# Fitting an antibody to ribosomal protein bS16c

How can one antibody surface satisfy exposed backbone, acidic side chains and hydrophobic groups that lie side by side? Burying a nonpolar group is generally favorable, but a polar group that loses its water needs a new partner. This was the problem posed by the target, small ribosomal subunit protein bS16c from Phaeodactylum tricornutum. All structures and effects on binding described here were computed, not measured.

Target sequence: MLKLRLKRTGRKRSPSYRLVVMENTARRDGRPIEELGYYSPITKQYKFDVEKIKKWLDFGVKPTETVSSLLRKAEIIS

Starting antibody Fv: VH: QVQLQESGPGLVKPSQTLSLTCSFSGFELSDHIKNFGWIRQPSGKGLEWLAYIRWNGRKYYNPSLKSRLTISKDTSKNQVSLKITSVTAADTAVYFCARIVSGTLGYWGQGTLVTVSS VL: DIQMTQSTSSLSASVGDRVTITCRASQRLKKLVAWYQQKPGKAVKLLIYYADKLISGVPSRFSGSGSGTDYTLTISSLQQEDFATYFCQQIYALPPTFGQGTKLEIK

Backbone model:
């Protein structure tokens, strides 16, 4: 099934992430179905496409625990 | 075990309000995202999506039914309800509830027949 | 709204046949298509999601394929229990519309 999850795109000591929709059994280098934003854990900066995220949540796509925490912090879910 | 079960009146007279309830169990244990939909099927016809309600209470209604629909949920009873006002013979159908998972209807009830007749 | 068209409403086949059911979308879907099986008196069953991903517990004789606007469900060797109505659904956009259904009947 599909998940909302982070996909690592940064370097070893400077990680950054894309928020994506992916198939649950994601393969190494798997292509996401859709990109929904980015997150930098070092700077704690994020930019999320809220309308696309809400669409996928309306479809019942589950976020990972890490994504759920970010979405609550961004006040997209409670 | 995920289970959904529809309950409805069986027979409804024209112009009355049709009320349906879906009782669900077995998936709340580990899931925080609970999205449900109602679908109907007139005899010998295809499936028509009616409404959904998502985990935060947000709702969607099929615009072709022009706000005759009301969907609601009661989380304390594990129930989702659908009302259709001002029914006619065209509302005669088997009504299904389903859980929406990854955009699909992953779990369906068995359906309940509602007949609109004088 | 995205229209899903199953051009064949009824299909006759015999046990053991290879059967293909088609579904065409009014726009490209990024493989966000599901397939369902409906039998009288039973709950509707999800068979396939994401065009070609088989749901756990569904027999391996079922397979899906397609991209863009054209999607198919294939049953490689038809069994007696496979006589049913089959629906495609797009899950790309709201509302998540269905095809009209294809009834698979015993010959």
């Amino acid at each position: 099934m599909l998940k909302l999850r982070l996909k690592r795109t940064g370097r070893k000591r400077s990680p950054s992430y894309r928020l994506v929709v992916m198939e649950n059994t994601a393969r190494r280098d798997g292509r996401p179905i859709e990109e929904l934003g980015y997150y930098s854990p070092i700077t704690k900066q994020y930019k999320f496409d809220v309308e696309k995220i809400k669409k996928w949540l309306d479809f019942g796509v589950k976020p990972t625990e890490t994504v759920s925490s970010l979405l609550r912090k961004a006040e997209i879910i409670s | 075990q995920v289970q959904l079960q529809e309950s409805g009146p069986g027979l409804v007279k024209p112009s009355q309000t049709l009320s349906l309830t879906c009782s669900f169990s077995g998936f709340e244990l580990s899931d925080h995202i609970k999205n449900f939909g109602w679908i109907r099927q007139p005899s010998g016809k295809g499936l028509e999506w009616l409404a959904y309600i998502r985990w935060n209470g947000r709702k969607y209604y099929n615009p072709s039914l022009k706000s005759r629909l009301t969907i609601s949920k009661d989380t304390s009873k594990n129930q989702v309800s659908l009302k259709i006002t001002s029914v006619t013979a065209a509302d005669t159908a088997v009504y299904f509830c389903a859980r929406i998972v990854s955009g699909t209807l992953g779990y369906w009830g068995q359906g309940t027949l509602v007949t609109v007749s004088s | 709204d995205i229209q899903m068209t199953q051009s064949t409403s009824s299909l006759s086949a015999s046990v053991g046949d290879r059967v293909t059911i088609t579904c065409r979308a009014s726009q490209r879907l990024k493989k966000l298509v599901a397939w369902y099986q409906q039998k009288p008196g039973k709950a509707v069953k999800l068979l396939i999601y994401y065009a070609d991903k088989l749901i756990s517990g569904v027999p391996s004789r079922f397979s899906g394929s397609g991209s863009g606007t054209d999607y198919t469900l294939t049953i490689s060797s038809l069994q007696q229990e496979d006589f049913a109505t089959y629906f495609c659904q797009q899950i790309y956009a709201l509302p998540p519309t269905f095809g009209q259904g294809t009834k698979l009947e015993i010959k």

Residues are numbered sequentially along each chain, and those labelled heavy or light belong to the antibody.

In the starting model, heavy Y52 and R54 met target D58, while heavy N35 hydrogen-bonded to the backbone of target L57 and D58. Heavy I100 and light L94 and P96 surrounded target F59, whose backbone paired with that of heavy S102 and G103. Light Y49, a framework residue, engaged target M1 and E23. Each trial mutated the parent sequence, meaning the best design up to that point, and was judged against it.

## CDR-H2 and the acidic side chain of target D58

Trial 1 combined heavy R58K in CDR-H2 with light Y92H in CDR-L3, and predicted binding was weaker. Heavy R58 had only grazed target D58, and the backbone of light Y92 had hydrogen-bonded to target K55. The variant could not be placed reliably on the target, so its contacts offered no explanation.

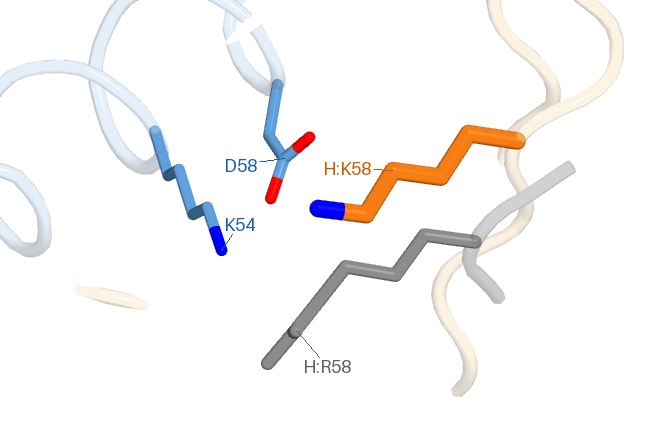
Heavy R58K is shown near target K54 and D58, with the old side chain gray, the new one orange and target residues blue. Throughout, dashed lines are the polar contacts of just the one model drawn; the text follows the consensus of the predictions, so the two can differ.

Trial 2 paired heavy R54N in CDR-H2 with heavy V101Y in CDR-H3 and was predicted to be beneficial. Arginine's packing and salt bridge with target D58 gave way to a hydrogen bond from asparagine. Valine had scarcely reached target M1 and F59, whereas tyrosine lay against M1. Better coverage of the methionine may have helped, although neither mutation was tested alone. Both entered the parent sequence.

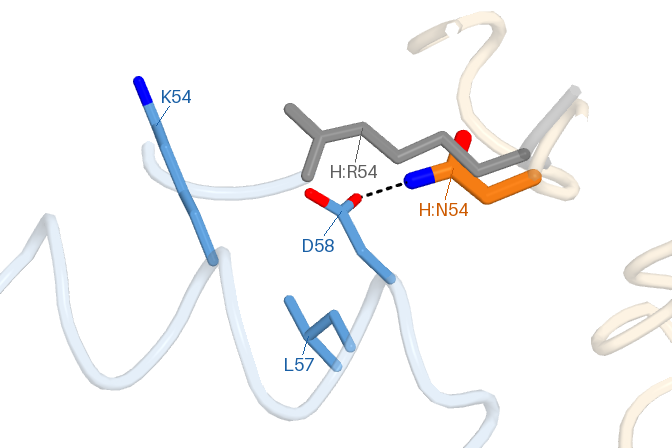
Heavy R54N is shown with target K54, L57 and D58.

Trial 3 made heavy K34V in CDR-H1 and the reversion heavy N54R, giving weaker predicted binding. Neither residue at heavy 34 contacted the target consistently. Arginine replaced the hydrogen bond to target D58 with its former packing and salt bridge. Charged groups are costly to remove from water, which may be why restoring an ion pair was not enough, but the valine could also have been responsible.

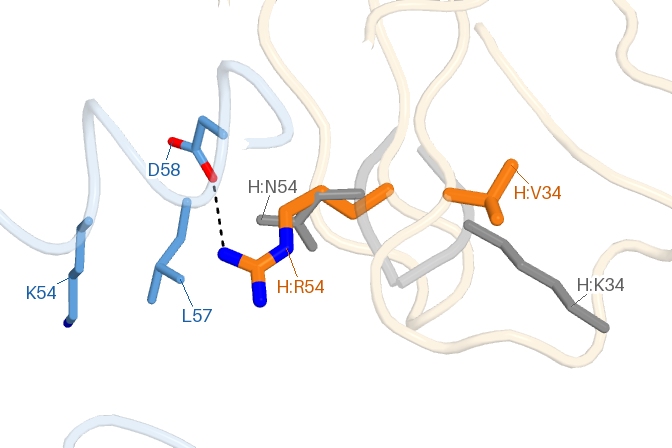
Heavy N54R and K34V appear with target K54, L57 and D58.

## CDR-H1, CDR-H3 and the target backbone

Trial 4 introduced heavy I33V, Y52L and S102K, one in each heavy CDR, and was predicted to be deleterious. Valine lost isoleucine's faint contact with target G60, K62 and P63, and leucine lost tyrosine's hydrogen bond to target D58. Serine had hydrogen-bonded to the backbone of target L2, F59 and G60; lysine instead formed a salt bridge with target E23. The antibody shifted, gaining CDR-L3 contacts while light Y49 lost its hydrogen bonds to target M1 and E23, apparently a poor exchange.

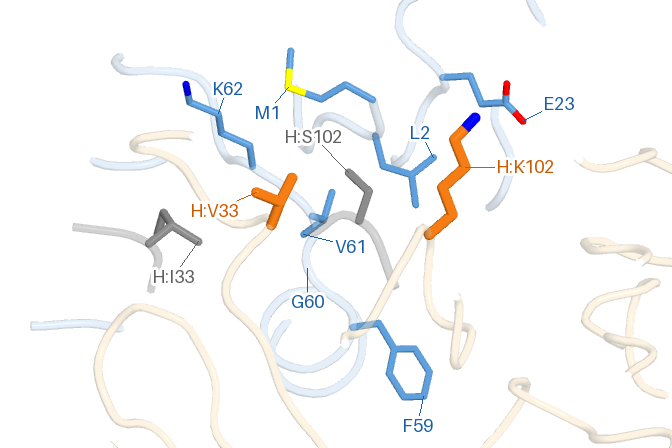
Heavy S102K and I33V are drawn with target M1, L2, E23 and F59 through K62.

Trial 5 made heavy K34S in CDR-H1 and heavy G106D in CDR-H3, and predicted binding was stronger. Neither position held a persistent target contact before or after, so the contacts did not explain the gain. Lower positive charge might suit this basic target, or the loops might have been better supported. Both mutations were carried forward.

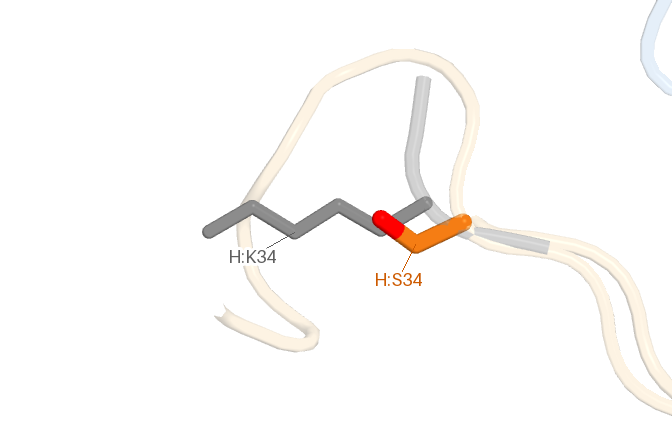
Heavy K34S is shown with no target residue near enough to draw.

Trial 6, heavy I33F with heavy S102M, was predicted to be deleterious. Isoleucine had rested on target G60 and K62, while phenylalanine spread across L57, K62, P63 and I77. Methionine packed against target M1, L2 and V61 and still paired through its main chain, but serine's hydrogen bond to the L2 backbone disappeared. Light Y50 also left target E23. The added nonpolar contact may not have repaid these losses.

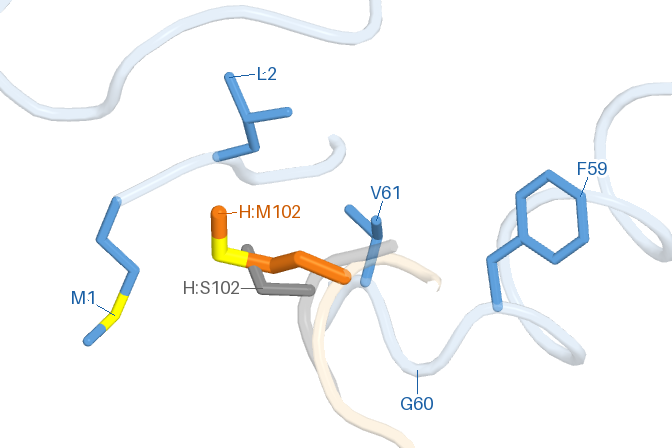
Heavy S102M is shown among target M1, L2, F59, G60 and V61.

Trial 7 combined heavy S102N and T104M in CDR-H3 with light P96M in CDR-L3; predicted binding was much weaker. Asparagine, though polar, did not reproduce serine's bond to the target L2 backbone. Heavy M104 lost threonine's marginal contact with target F59, while light M96 still packed there. Light Y49 also lost its hydrogen bonds to target M1 and E23, suggesting a disturbed fit around the target's N-terminus.

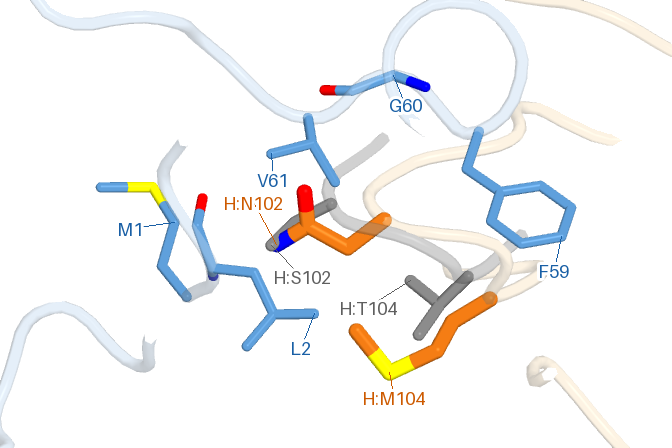
Heavy S102N and T104M appear beside target M1, L2 and F59 through V61.

Trial 8 brought together heavy I33G, heavy N54Y and light K53F in CDR-L2, and was predicted to be strongly deleterious. In the parent sequence, heavy I33 had covered target G60 and K62, heavy N54 had hydrogen-bonded to target D58, and light K53 had leaned on target E23. Glycine removes a side chain and can loosen a loop, but no dependable model of the complex emerged, leaving the cause uncertain.

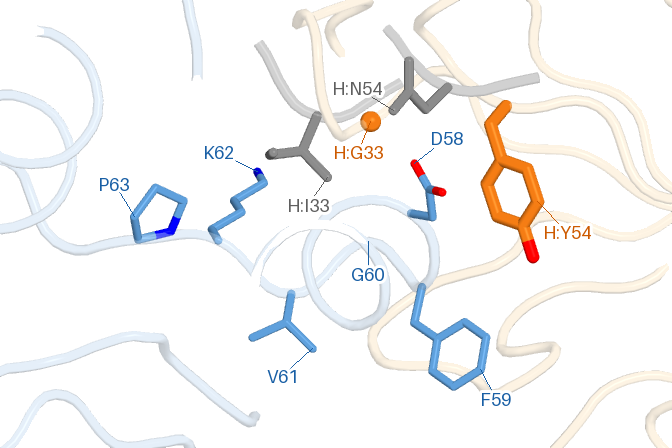
Heavy N54Y and I33G are shown along target D58 through P63.

Trial 9 made heavy I33M, Y101F and S102I, and predicted binding fell sharply. Methionine did not keep isoleucine's contacts with target G60 and K62, although phenylalanine still met target M1. Heavy I102 packed against target L2 without bonding to its backbone, and light Y49 lost its hold on target M1. As with the earlier replacements of heavy S102, a small hydroxyl seemed hard to substitute, though other mutations always accompanied the change.

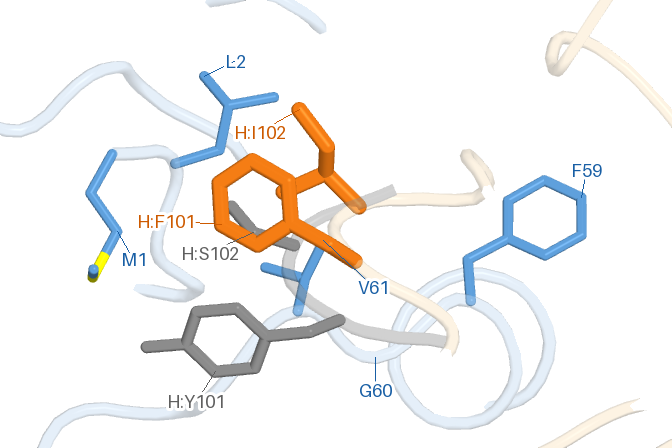
Heavy S102I and Y101F are drawn with target M1, L2 and F59 through V61.

## Side chains around the target helix

Trial 10 paired heavy I33A with light L32Y in CDR-L1 and was predicted to be highly deleterious. Tyrosine preserved leucine's packing against target I33 and W56, but alanine retained only a glancing contact with target K62. Heavy N35 lost its bonds to the backbone of target L57 and D58, and heavy Y52 switched from the side chain of D58 to its backbone. A poorer fit at the end of this helix was a plausible cause.

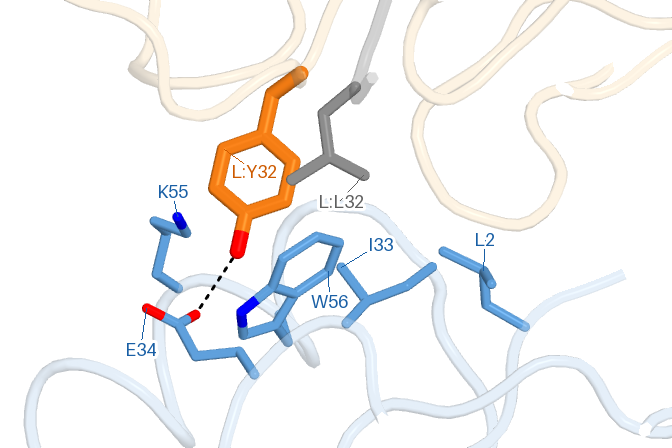
Light L32Y is shown with target L2, I33, E34, K55 and W56.

Trial 11 introduced heavy I33V, W55Y and T104A, which weakened predicted binding. In CDR-H2, tryptophan had covered target L57 and I77, whereas tyrosine merely brushed L57. Valine hardly reached target K62, and alanine lost threonine's slight contact with target F59. Every side chain became smaller, so reduced burial of nonpolar surface probably contributed.

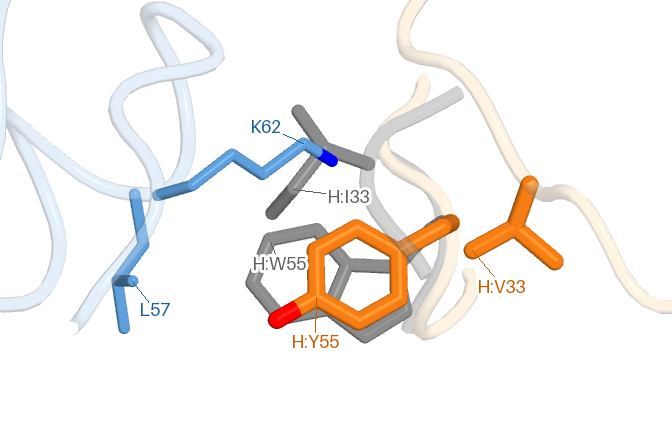
Heavy I33V and W55Y appear near target L57 and K62, with the old binder superimposed on the new pose.

Trial 12, heavy R58N with light Y50L in CDR-L2, was predicted to be deleterious. In this parent sequence, arginine packed against target K54 and D58 and formed a salt bridge with D58. Asparagine removed the like-charge approach to K54 but gave up those contacts too. Leucine kept tyrosine's contact with target I33 but not E23. Heavy Y52 also left target D58, and heavy W55 left target L57. A new salt bridge from light K53 to target E23 apparently did not compensate.

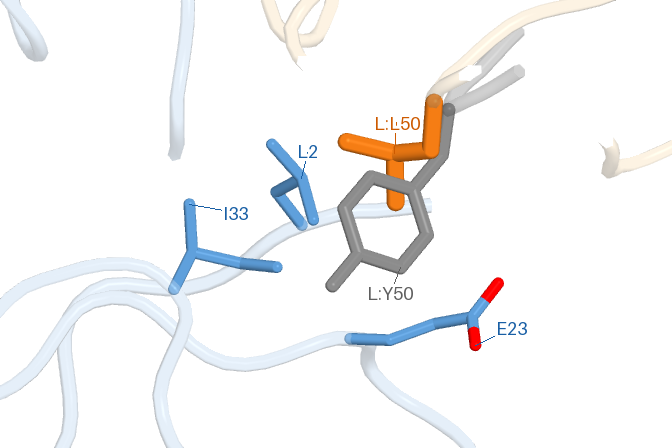
Light Y50L is shown beside target L2, E23 and I33.

Trial 13 combined heavy N54Y, heavy Y101D and light L32Y, and predicted binding was stronger. Heavy Y54 packed against target D58 in place of asparagine's hydrogen bond, and heavy D101 kept the contact with target M1. Light Y32 met target F59, whereas leucine had met target I33 and W56. As the antibody shifted, heavy Y52 released target D58, heavy W55 hydrogen-bonded to it and packed against target K54, and heavy I33 reached target I77.

All three mutations joined the parent sequence. Each new tyrosine had appeared in a strongly disfavored variant that also truncated heavy I33, which suggests that their value depended on the surrounding residues.

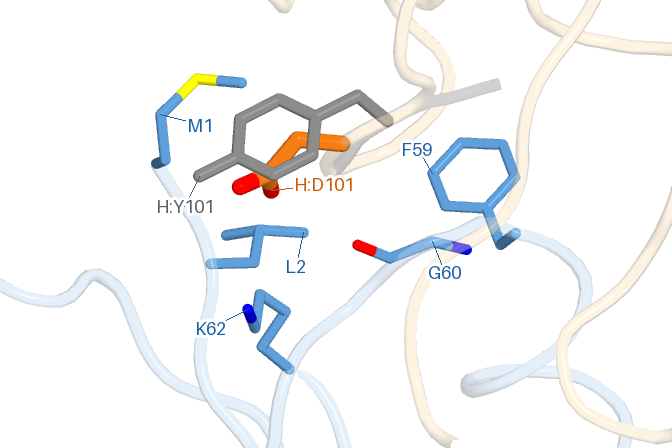
Heavy Y101D is drawn with target M1, L2, F59, G60 and K62.

## Target F59 and the edges of the site

Trial 14 made light I55F in CDR-L2 and light I91Y in CDR-L3, and was predicted to be strongly deleterious. Phenylalanine lost isoleucine's contact with target M1. Tyrosine turned a faint contact with target F59 into packing, and its backbone hydrogen-bonded to target K55. However, the antibody moved: heavy I33 left target P63 and I77, and heavy N35 exchanged the backbone of target L57 for that of G60. The bulkier rings may have gained local contact at the expense of overall fit.

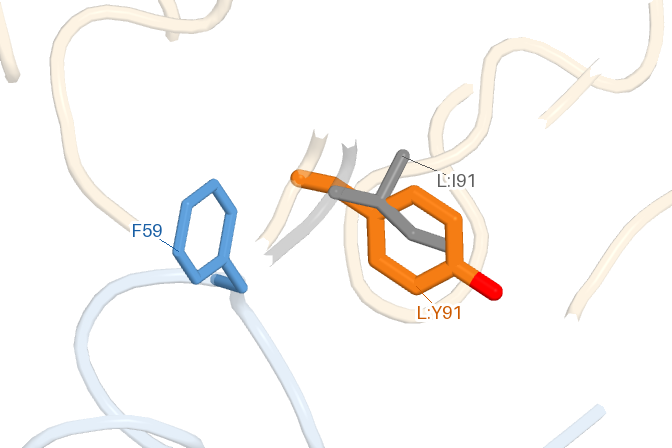
Light I91Y is shown with target F59, with the old binder overlaid on the new pose.

Trial 15 introduced heavy H32L in CDR-H1, light K53F and light A93S in CDR-L3, giving weaker predicted binding. Histidine had skimmed target S78, while leucine packed against target I77. Heavy I33 moved from I77 toward target L57, G60 and K62. Light position 93 made no lasting contact in either form. Phenylalanine still touched target E23 but could not replace lysine's salt bridge, a likely though unisolated cost.

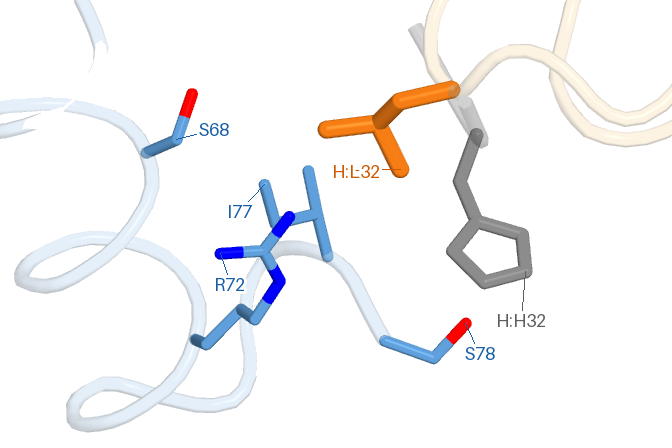
Heavy H32L appears with target S68, R72, I77 and S78.

Trial 16 paired heavy I100V in CDR-H3 with light K30S in CDR-L1 and was predicted to be neutral. Isoleucine had only grazed target F59 and G60, and valine still grazed F59. Neither residue at light 30 engaged the target steadily. Little direct contact seemed to be at stake, although the modelled pose differed. The parent sequence was retained.

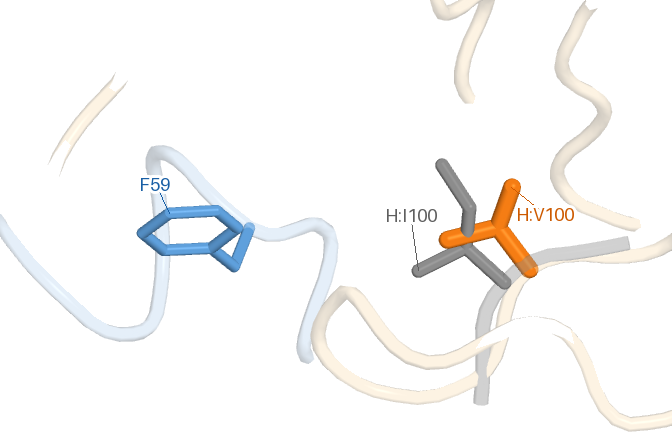
Heavy I100V is shown near target F59, with the old binder placed on the new pose.

## The interface as a whole

The best design came from trial 13 and differed from the start by heavy K34S, R54Y, V101D and G106D and light L32Y. Its predicted binding was much stronger than that of the starting antibody, with moderate confidence in the modelled interface.

Final sequence: VH: QVQLQESGPGLVKPSQTLSLTCSFSGFELSDHISNFGWIRQPSGKGLEWLAYIYWNGRKYYNPSLKSRLTISKDTSKNQVSLKITSVTAADTAVYFCARIDSGTLDYWGQGTLVTVSS VL: DIQMTQSTSSLSASVGDRVTITCRASQRLKKYVAWYQQKPGKAVKLLIYYADKLISGVPSRFSGSGSGTDYTLTISSLQQEDFATYFCQQIYALPPTFGQGTKLEIK

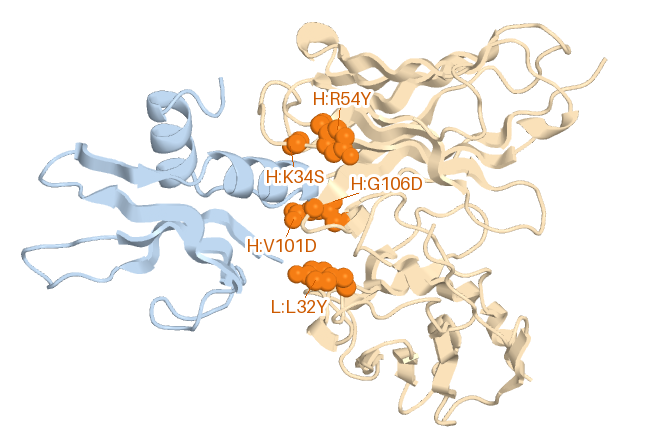
The final complex is shown with the target pale blue, the binder pale orange and side chains that differ from the start as orange spheres.

The predictions favored compact partners for the target's exposed backbone: heavy N35 for L57 and D58, heavy S102 for L2 and G60, and heavy G103 for F59. Around these, they favored nonpolar and aromatic packing, with heavy I33 on target P63 and I77, heavy W55 on target L57 and I77, heavy Y54 on target D58, and light Y32 on target F59. Light Y49 and I55 covered target M1. The target's acids had polar and charged partners, heavy W55 and R58 for D58 and light Y49 and K53 for E23.

The predictions disfavored combinations that enlarged heavy S102, replaced heavy I33, shrank heavy W55, removed the charge of heavy R58 or light K53, or put rings at light 55 and 91. Because mutations always came in groups, each preference is an inference. Overall, the predictions favored broad packing around the helix, provided that the target's backbone and acidic groups kept their partners.